# Nanobody design against Cmr5

The target is the bacterial CRISPR type III-B/RAMP module-associated protein Cmr5.

Target sequence: MFCPLQPREPVVNAKSPPKQTWEQQRAKHAWDTVSKLTGDKERKEFGTQAKKLPVRILTSGLGPSLAFLRAKKYAPELSKALNDWIKECAWAKRATETSGADADLMQKIIHGDAEFLRLATDECMAYLQWLVRFAEAADLVDTE

Starting nanobody, numbered sequentially along the chain: EVQLVESGGGLVQAGGSLRLSCVASGITISGNMLAWYRQPPGNERDWVATIADKYAIYADSVKGRFTVSRDNAKNTLYLQMNSLEPEDTATYYCWDFDDNIWGQGTLVTVSS

Modelled complex:
Amino acid sequence: MFCPLQPREPVVNAKSPPKQTWEQQRAKHAWDTVSKLTGDKERKEFGTQAKKLPVRILTSGLGPSLAFLRAKKYAPELSKALNDWIKECAWAKRATETSGADADLMQKIIHGDAEFLRLATDECMAYLQWLVRFAEAADLVDTE
Amino acid sequence: EVQLVESGGGLVQAGGSLRLSCVASGITISGNMLAWYRQPPGNERDWVATIADKYAIYADSVKGRFTVSRDNAKNTLYLQMNSLEPEDTATYYCWDFDDNIWGQGTLVTVSS
């Protein structure tokens, strides 16, 4: 169900290497996002907002939570990371044809149906788990 | 030839310790995002720990008992496993996120 169709655990074939699982892809993308953050203030803001965002989504929904971050201009890299990750998902490309290929996640939510919102919400929550893990590790070590 | 080779598995009594090694050849793992996974008998492969840059993150079941580290000069990833429990019995695999390579696995058996 999540994003592109993925095989279960790698099928060993002498001629081809196993592919990453979708969970591994989430982890890699999340680390790539965190590792690119610069500046102590930006990193702390990202970490703070990433830790709060799951609760915001559960209480207010994905759309209102993203709108809040945009309105406050909090942690723009966080909103961007969610947009970029959802763009990797095949179901996001097929489920919405409303604002063109470059529609951001907010536009896809506004113009999509309840199924898109459910899938996007579940995926953002799974992805945030990895972002929070990496953000917490980086904050605890303070490695600027 | 590009490969990851795990070693250091074996039989150990509960409460004991083991250190696993994963030696890379044909690639340099310095700077890569690397992980340990484990597959208990008859179960799916589970995430154990990840090291990225100098940061490490752990599954809740192993926090405080396991430590992942690497030695870039030896091109080797390590997993120090302390306070082992029978539930830690599994084949342990290293994974390189950047090169999409699994190791072959090393069996750890923890007896009571």

All structures and outcomes here are computed rather than measured, and real binding may differ.

## The CDR2 and CDR3 loops

What do D53→N, K54→Y and Y55→L do in the binder's CDR2?

Prediction: The design is much less likely to bind, by the model, and has no reliable placement. Originally, binder D53 and Y55 rest against target W31, while K54 has no stable partner. Y55 also reaches target A137, A138 and V141 and hydrogen-bonds to R43. Losing its ring may matter, but the swaps share the blame.

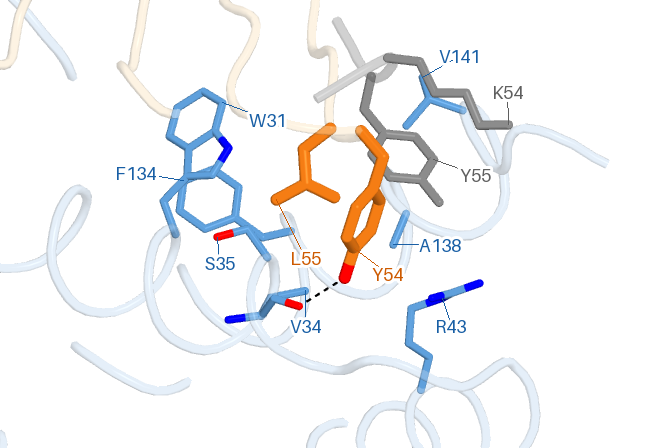
Y55→L and K54→Y near target W31, R43 and V141, with old side chains gray, new ones orange and target residues blue. Each close-up shows one of several predicted models, with close polar atoms joined by dashes; the text counts only contacts that most of the models share.

How do T50→S, A56→W and N100→S fare?

Prediction: Together they are predicted to be very harmful, leaving the pose uncertain. Binder T50 lies against target F134, A56 grazes target A137, and N100 hydrogen-bonds to target Q20. The serines shorten two contacting side chains and tryptophan adds bulk, but no single cause stands out.

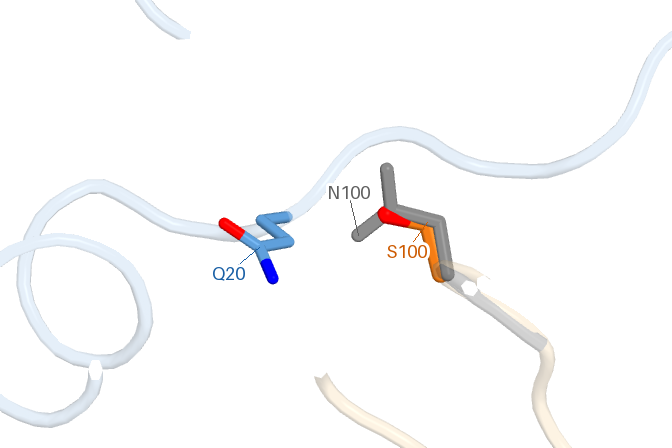
N100→S beside target Q20, overlaid on the earlier pose.

What about Y55→H, F97→N and D98→P?

Prediction: By the model, this variant is far less likely to bind, and its position is unresolved. Binder F97 lies along target Q24, A27 and K28, with a backbone hydrogen bond to Q20, while binder D98 forms a salt bridge with that K28. The swaps remove a ring and a charge here and shrink the ring at 55; any could contribute.

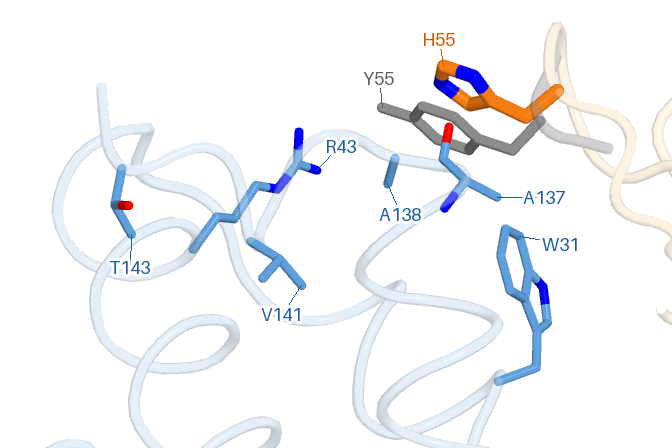
Y55→H among target W31, R43, A138 and V141.

## Within CDR2

What happens with K54→N alone?

Prediction: The swap is predicted to be very harmful, and no dependable complex emerges. Binder K54 has no lasting contact with the target, so the contacts do not explain this.

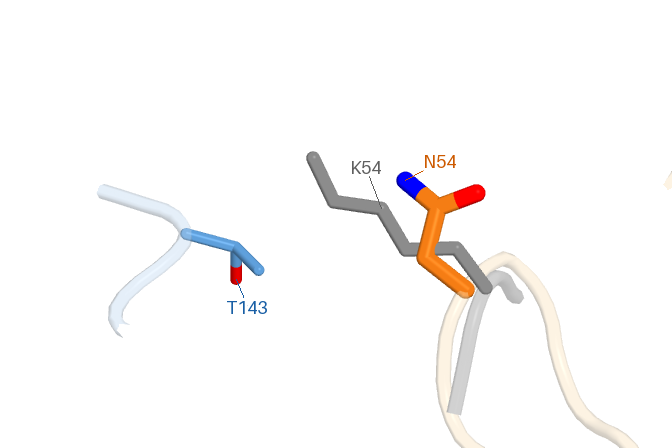
K54→N near target T143, overlaid on the earlier pose.

And with A52→L?

Prediction: The nanobody becomes much less likely to bind, by the model, with no settled pose. Binder A52 sets its small methyl group against target W31. Leucine is also nonpolar, but may be too large for that space.

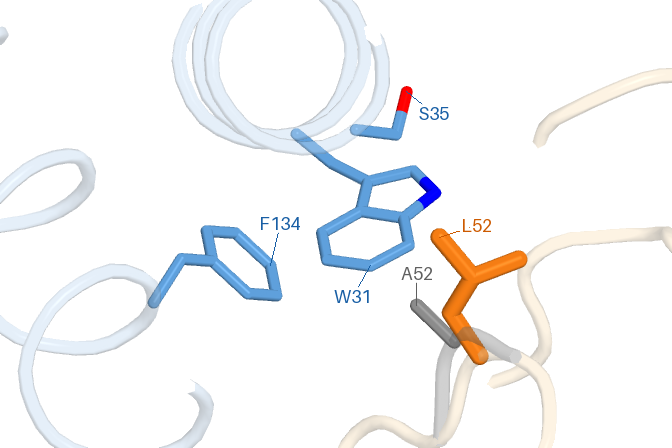
A52→L by target W31 and F134, overlaid on the earlier pose.

## Positions 55 and 97 and their neighbours

What does F97→D do in CDR3?

Prediction: It is predicted to be strongly harmful, and the model cannot place the binder reliably. Aspartate might seem a partner for target K28, but it probably cannot replace the broad ring lying over target A27 and the carbon chains of Q24 and K28.

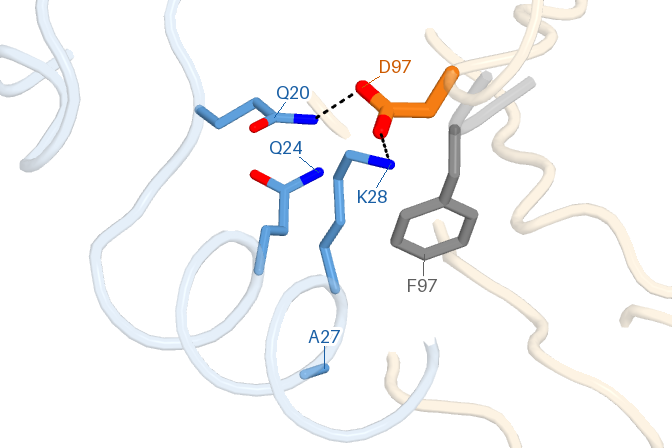
F97→D facing target Q20, Q24, A27 and K28.

How does the binder respond to D53→K, Y55→S and N100→F?

Prediction: It is far less likely to bind, by the model, and lacks a clear pose. The swaps reverse a charge beside target W31, strip away the ring at 55, and remove the amide bonded to target Q20. Their effects cannot be separated.

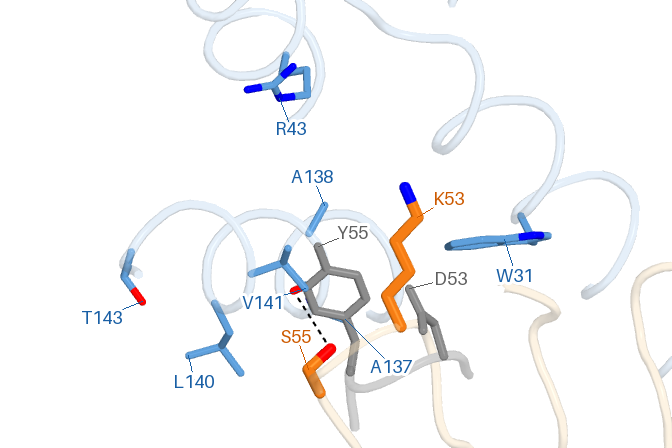
Y55→S and D53→K near target W31, R43 and A138.

What comes of Y55→R, F97→Y and D98→I?

Prediction: The set is predicted to be very harmful, with the placement left in doubt. Position 97 stays aromatic, but 55 gains a charge, and isoleucine at 98 cannot form the salt bridge to target K28.

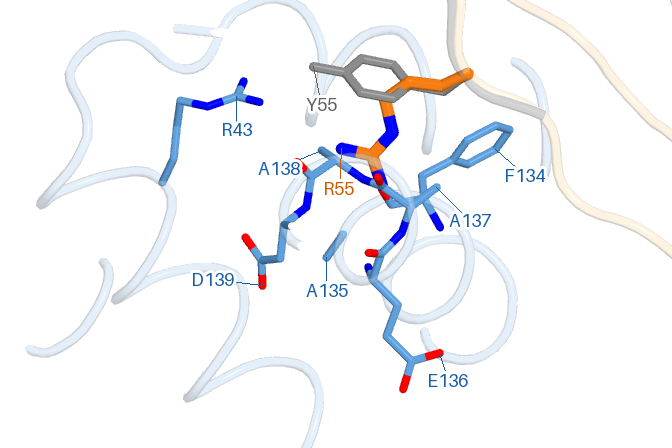
Y55→R near target R43, A137 and A138, overlaid on the earlier pose.

What does Y55→R do by itself?

Prediction: Alone, too, it makes the binder much less likely to bind, by the model, and no trustworthy pose remains. A flexible, charged side chain presumably suits the nonpolar patch of target W31, A137, A138 and V141 poorly, and target R43 may repel it.

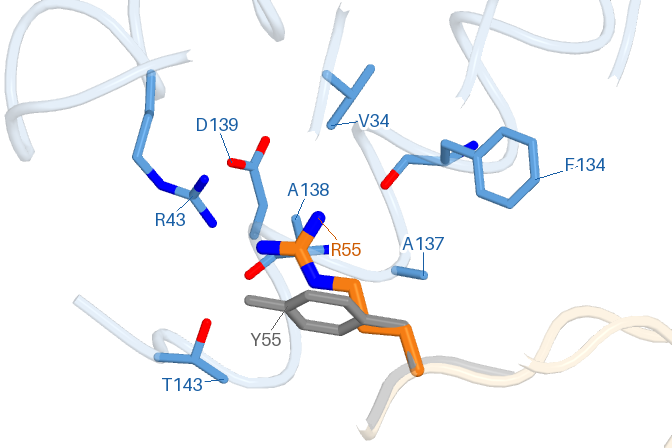
Y55→R by target R43, F134 and A138, overlaid on the earlier pose.

How does the uncharged Y55→Q compare with the best design so far?

Prediction: This swap is predicted to be very harmful and gives no convincing complex. Charge therefore seems not to be the whole problem. Glutamine can hydrogen-bond, but lacks tyrosine's wide, flat surface.

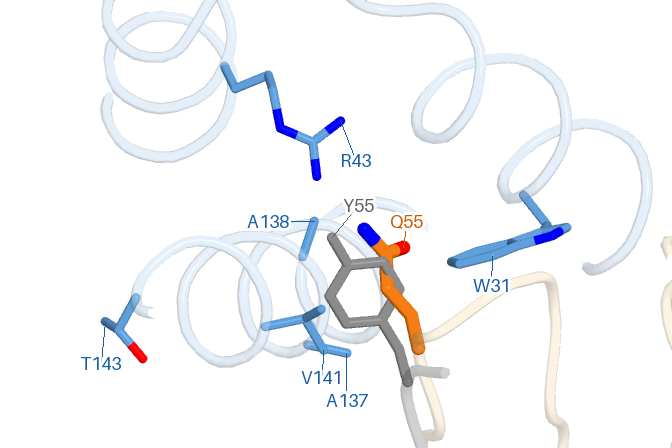
Y55→Q among target W31, R43, A138 and V141.

## Across the binding loops

What is the effect of N100→Q in CDR3?

Prediction: The design is more likely to bind, by the model, and becomes the best design so far. Binder Q100 still touches target Q20, although asparagine's hydrogen bond is gone. That bond appears dispensable, and the longer side chain may fit better.

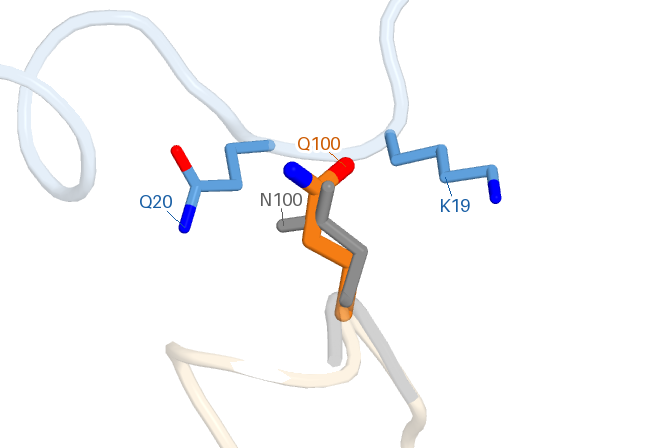
N100→Q beside target K19 and Q20.

With Q100 carried forward, what do M33→T, A52→G and D98→S do?

Prediction: They are predicted to be highly harmful, and the pose becomes unreliable. Binder M33, in CDR1, spans target A27, K28, W31 and F134, a reach that threonine probably lacks. The methyl against target W31 and the charge paired with target K28 also disappear, so the cause is unclear.

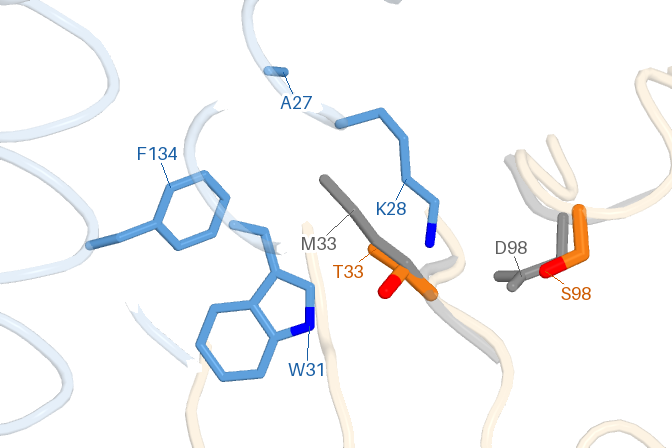
M33→T and D98→S near target A27, K28, W31 and F134, overlaid on the earlier pose.

What about Y55→N, I57→A and W95→Y?

Prediction: This variant is much less likely to bind, by the model, and has no well-defined placement. In the best design so far, binder Y55 covers target W31, A137 and A138; I57 meets target W130, R133 and F134; and W95 meets target Q20 and Q24. Each swap shrinks a side chain, plausibly costing contact surface.

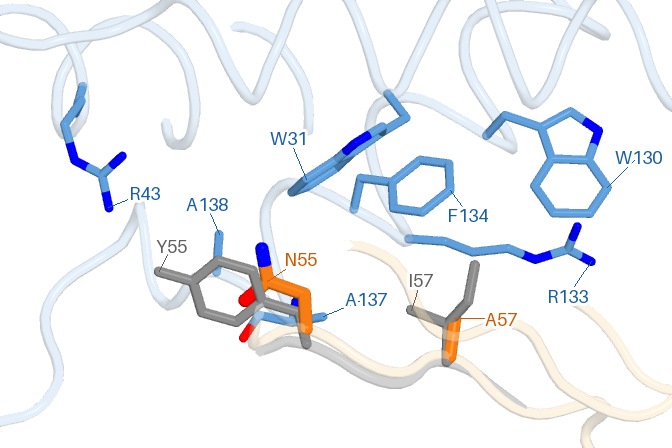
Y55→N and I57→A near target W31, W130, R133 and F134, overlaid on the earlier pose.

How does F97→Y fare alone?

Prediction: It is predicted to be very harmful, leaving no credible pose. Tyrosine only adds a hydroxyl to the ring lying on target Q24, A27 and K28, and the contacts do not explain so large a loss.

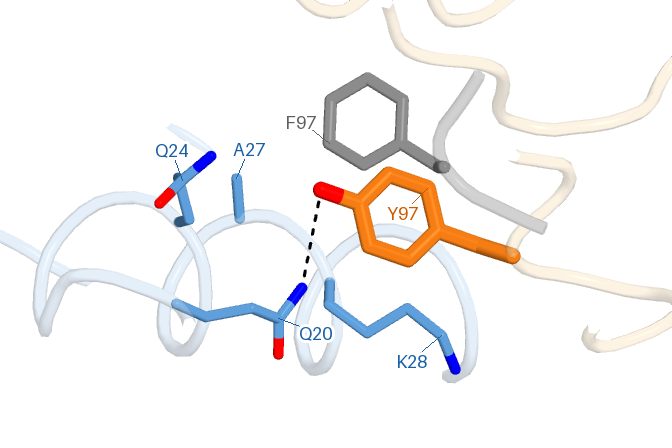
F97→Y facing target Q20, Q24, A27 and K28.

What does I57→V do in CDR2?

Prediction: The swap is predicted to be helpful and joins Q100 in the best design so far. Binder V57 keeps contact with target R133 and F134 but no longer reaches W130. A slightly smaller branched side chain may sit more comfortably here.

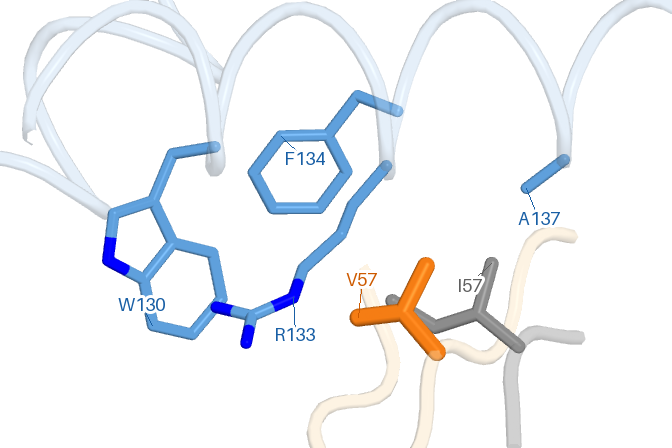
I57→V beside target W130, R133 and F134.

On that design, what do A56→V, F97→Y and Q100→I do?

Prediction: The result is more likely to bind, by the model, and all three swaps are kept. Their partners are unchanged: binder V56 grazes target A137, Y97 lies on target Q24, A27 and K28, and I100 touches target Q20. Extra nonpolar surface at 56 and 100 may help, but no swap can be credited individually. Since F97→Y was predicted to be very harmful alone, its effect seems to depend on the surrounding sequence.

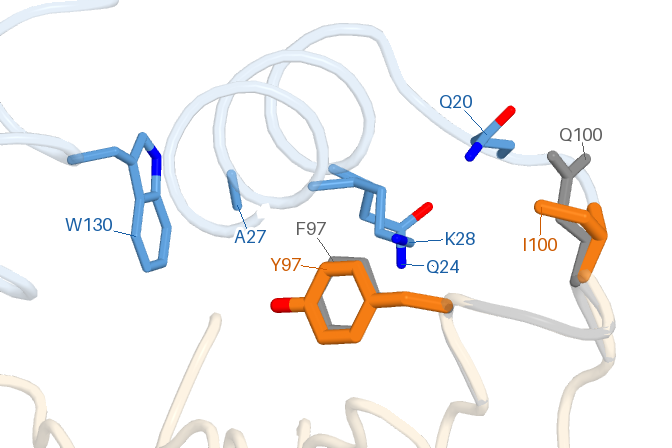
F97→Y and Q100→I near target Q20, Q24, A27 and K28, with the old binder overlaid on the new pose.

## The whole interface

The best design overall carries A56→V, I57→V, F97→Y and N100→I. By the model, it is far more likely to bind than the start, though confidence in its interface is only moderate.

Final sequence: EVQLVESGGGLVQAGGSLRLSCVASGITISGNMLAWYRQPPGNERDWVATIADKYVVYADSVKGRFTVSRDNAKNTLYLQMNSLEPEDTATYYCWDYDDIIWGQGTLVTVSS

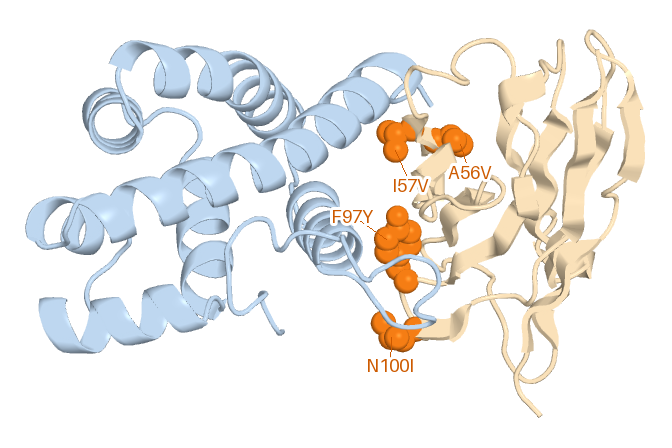
The final complex, with the target pale blue, the binder pale orange and side chains that differ from the start as orange spheres.

What does this target want from a binder?

Around target W31, F134, A137 and A138, the predictions favor tyrosine at binder position 55, small alanine at 52 and compact valine at 57, with M33, T50 and D53 retained. Along target Q20 to K28, they favor an aromatic ring at 97 and glutamine or isoleucine at 100, where no hydrogen bond seems necessary. Binder W95 and the salt-bridging D98 also remain, though neither was swapped alone.

The binder's framework contributes too, untested by any swap. W47 rests against target W130 and R133, Y37 hydrogen-bonds to target Q24, and W102 bonds to the backbone of target P18.

The predictions argue against replacing binder Y55, putting leucine at 52 or aspartate at 97, and assuming that a residue without contacts, such as K54, is free to change.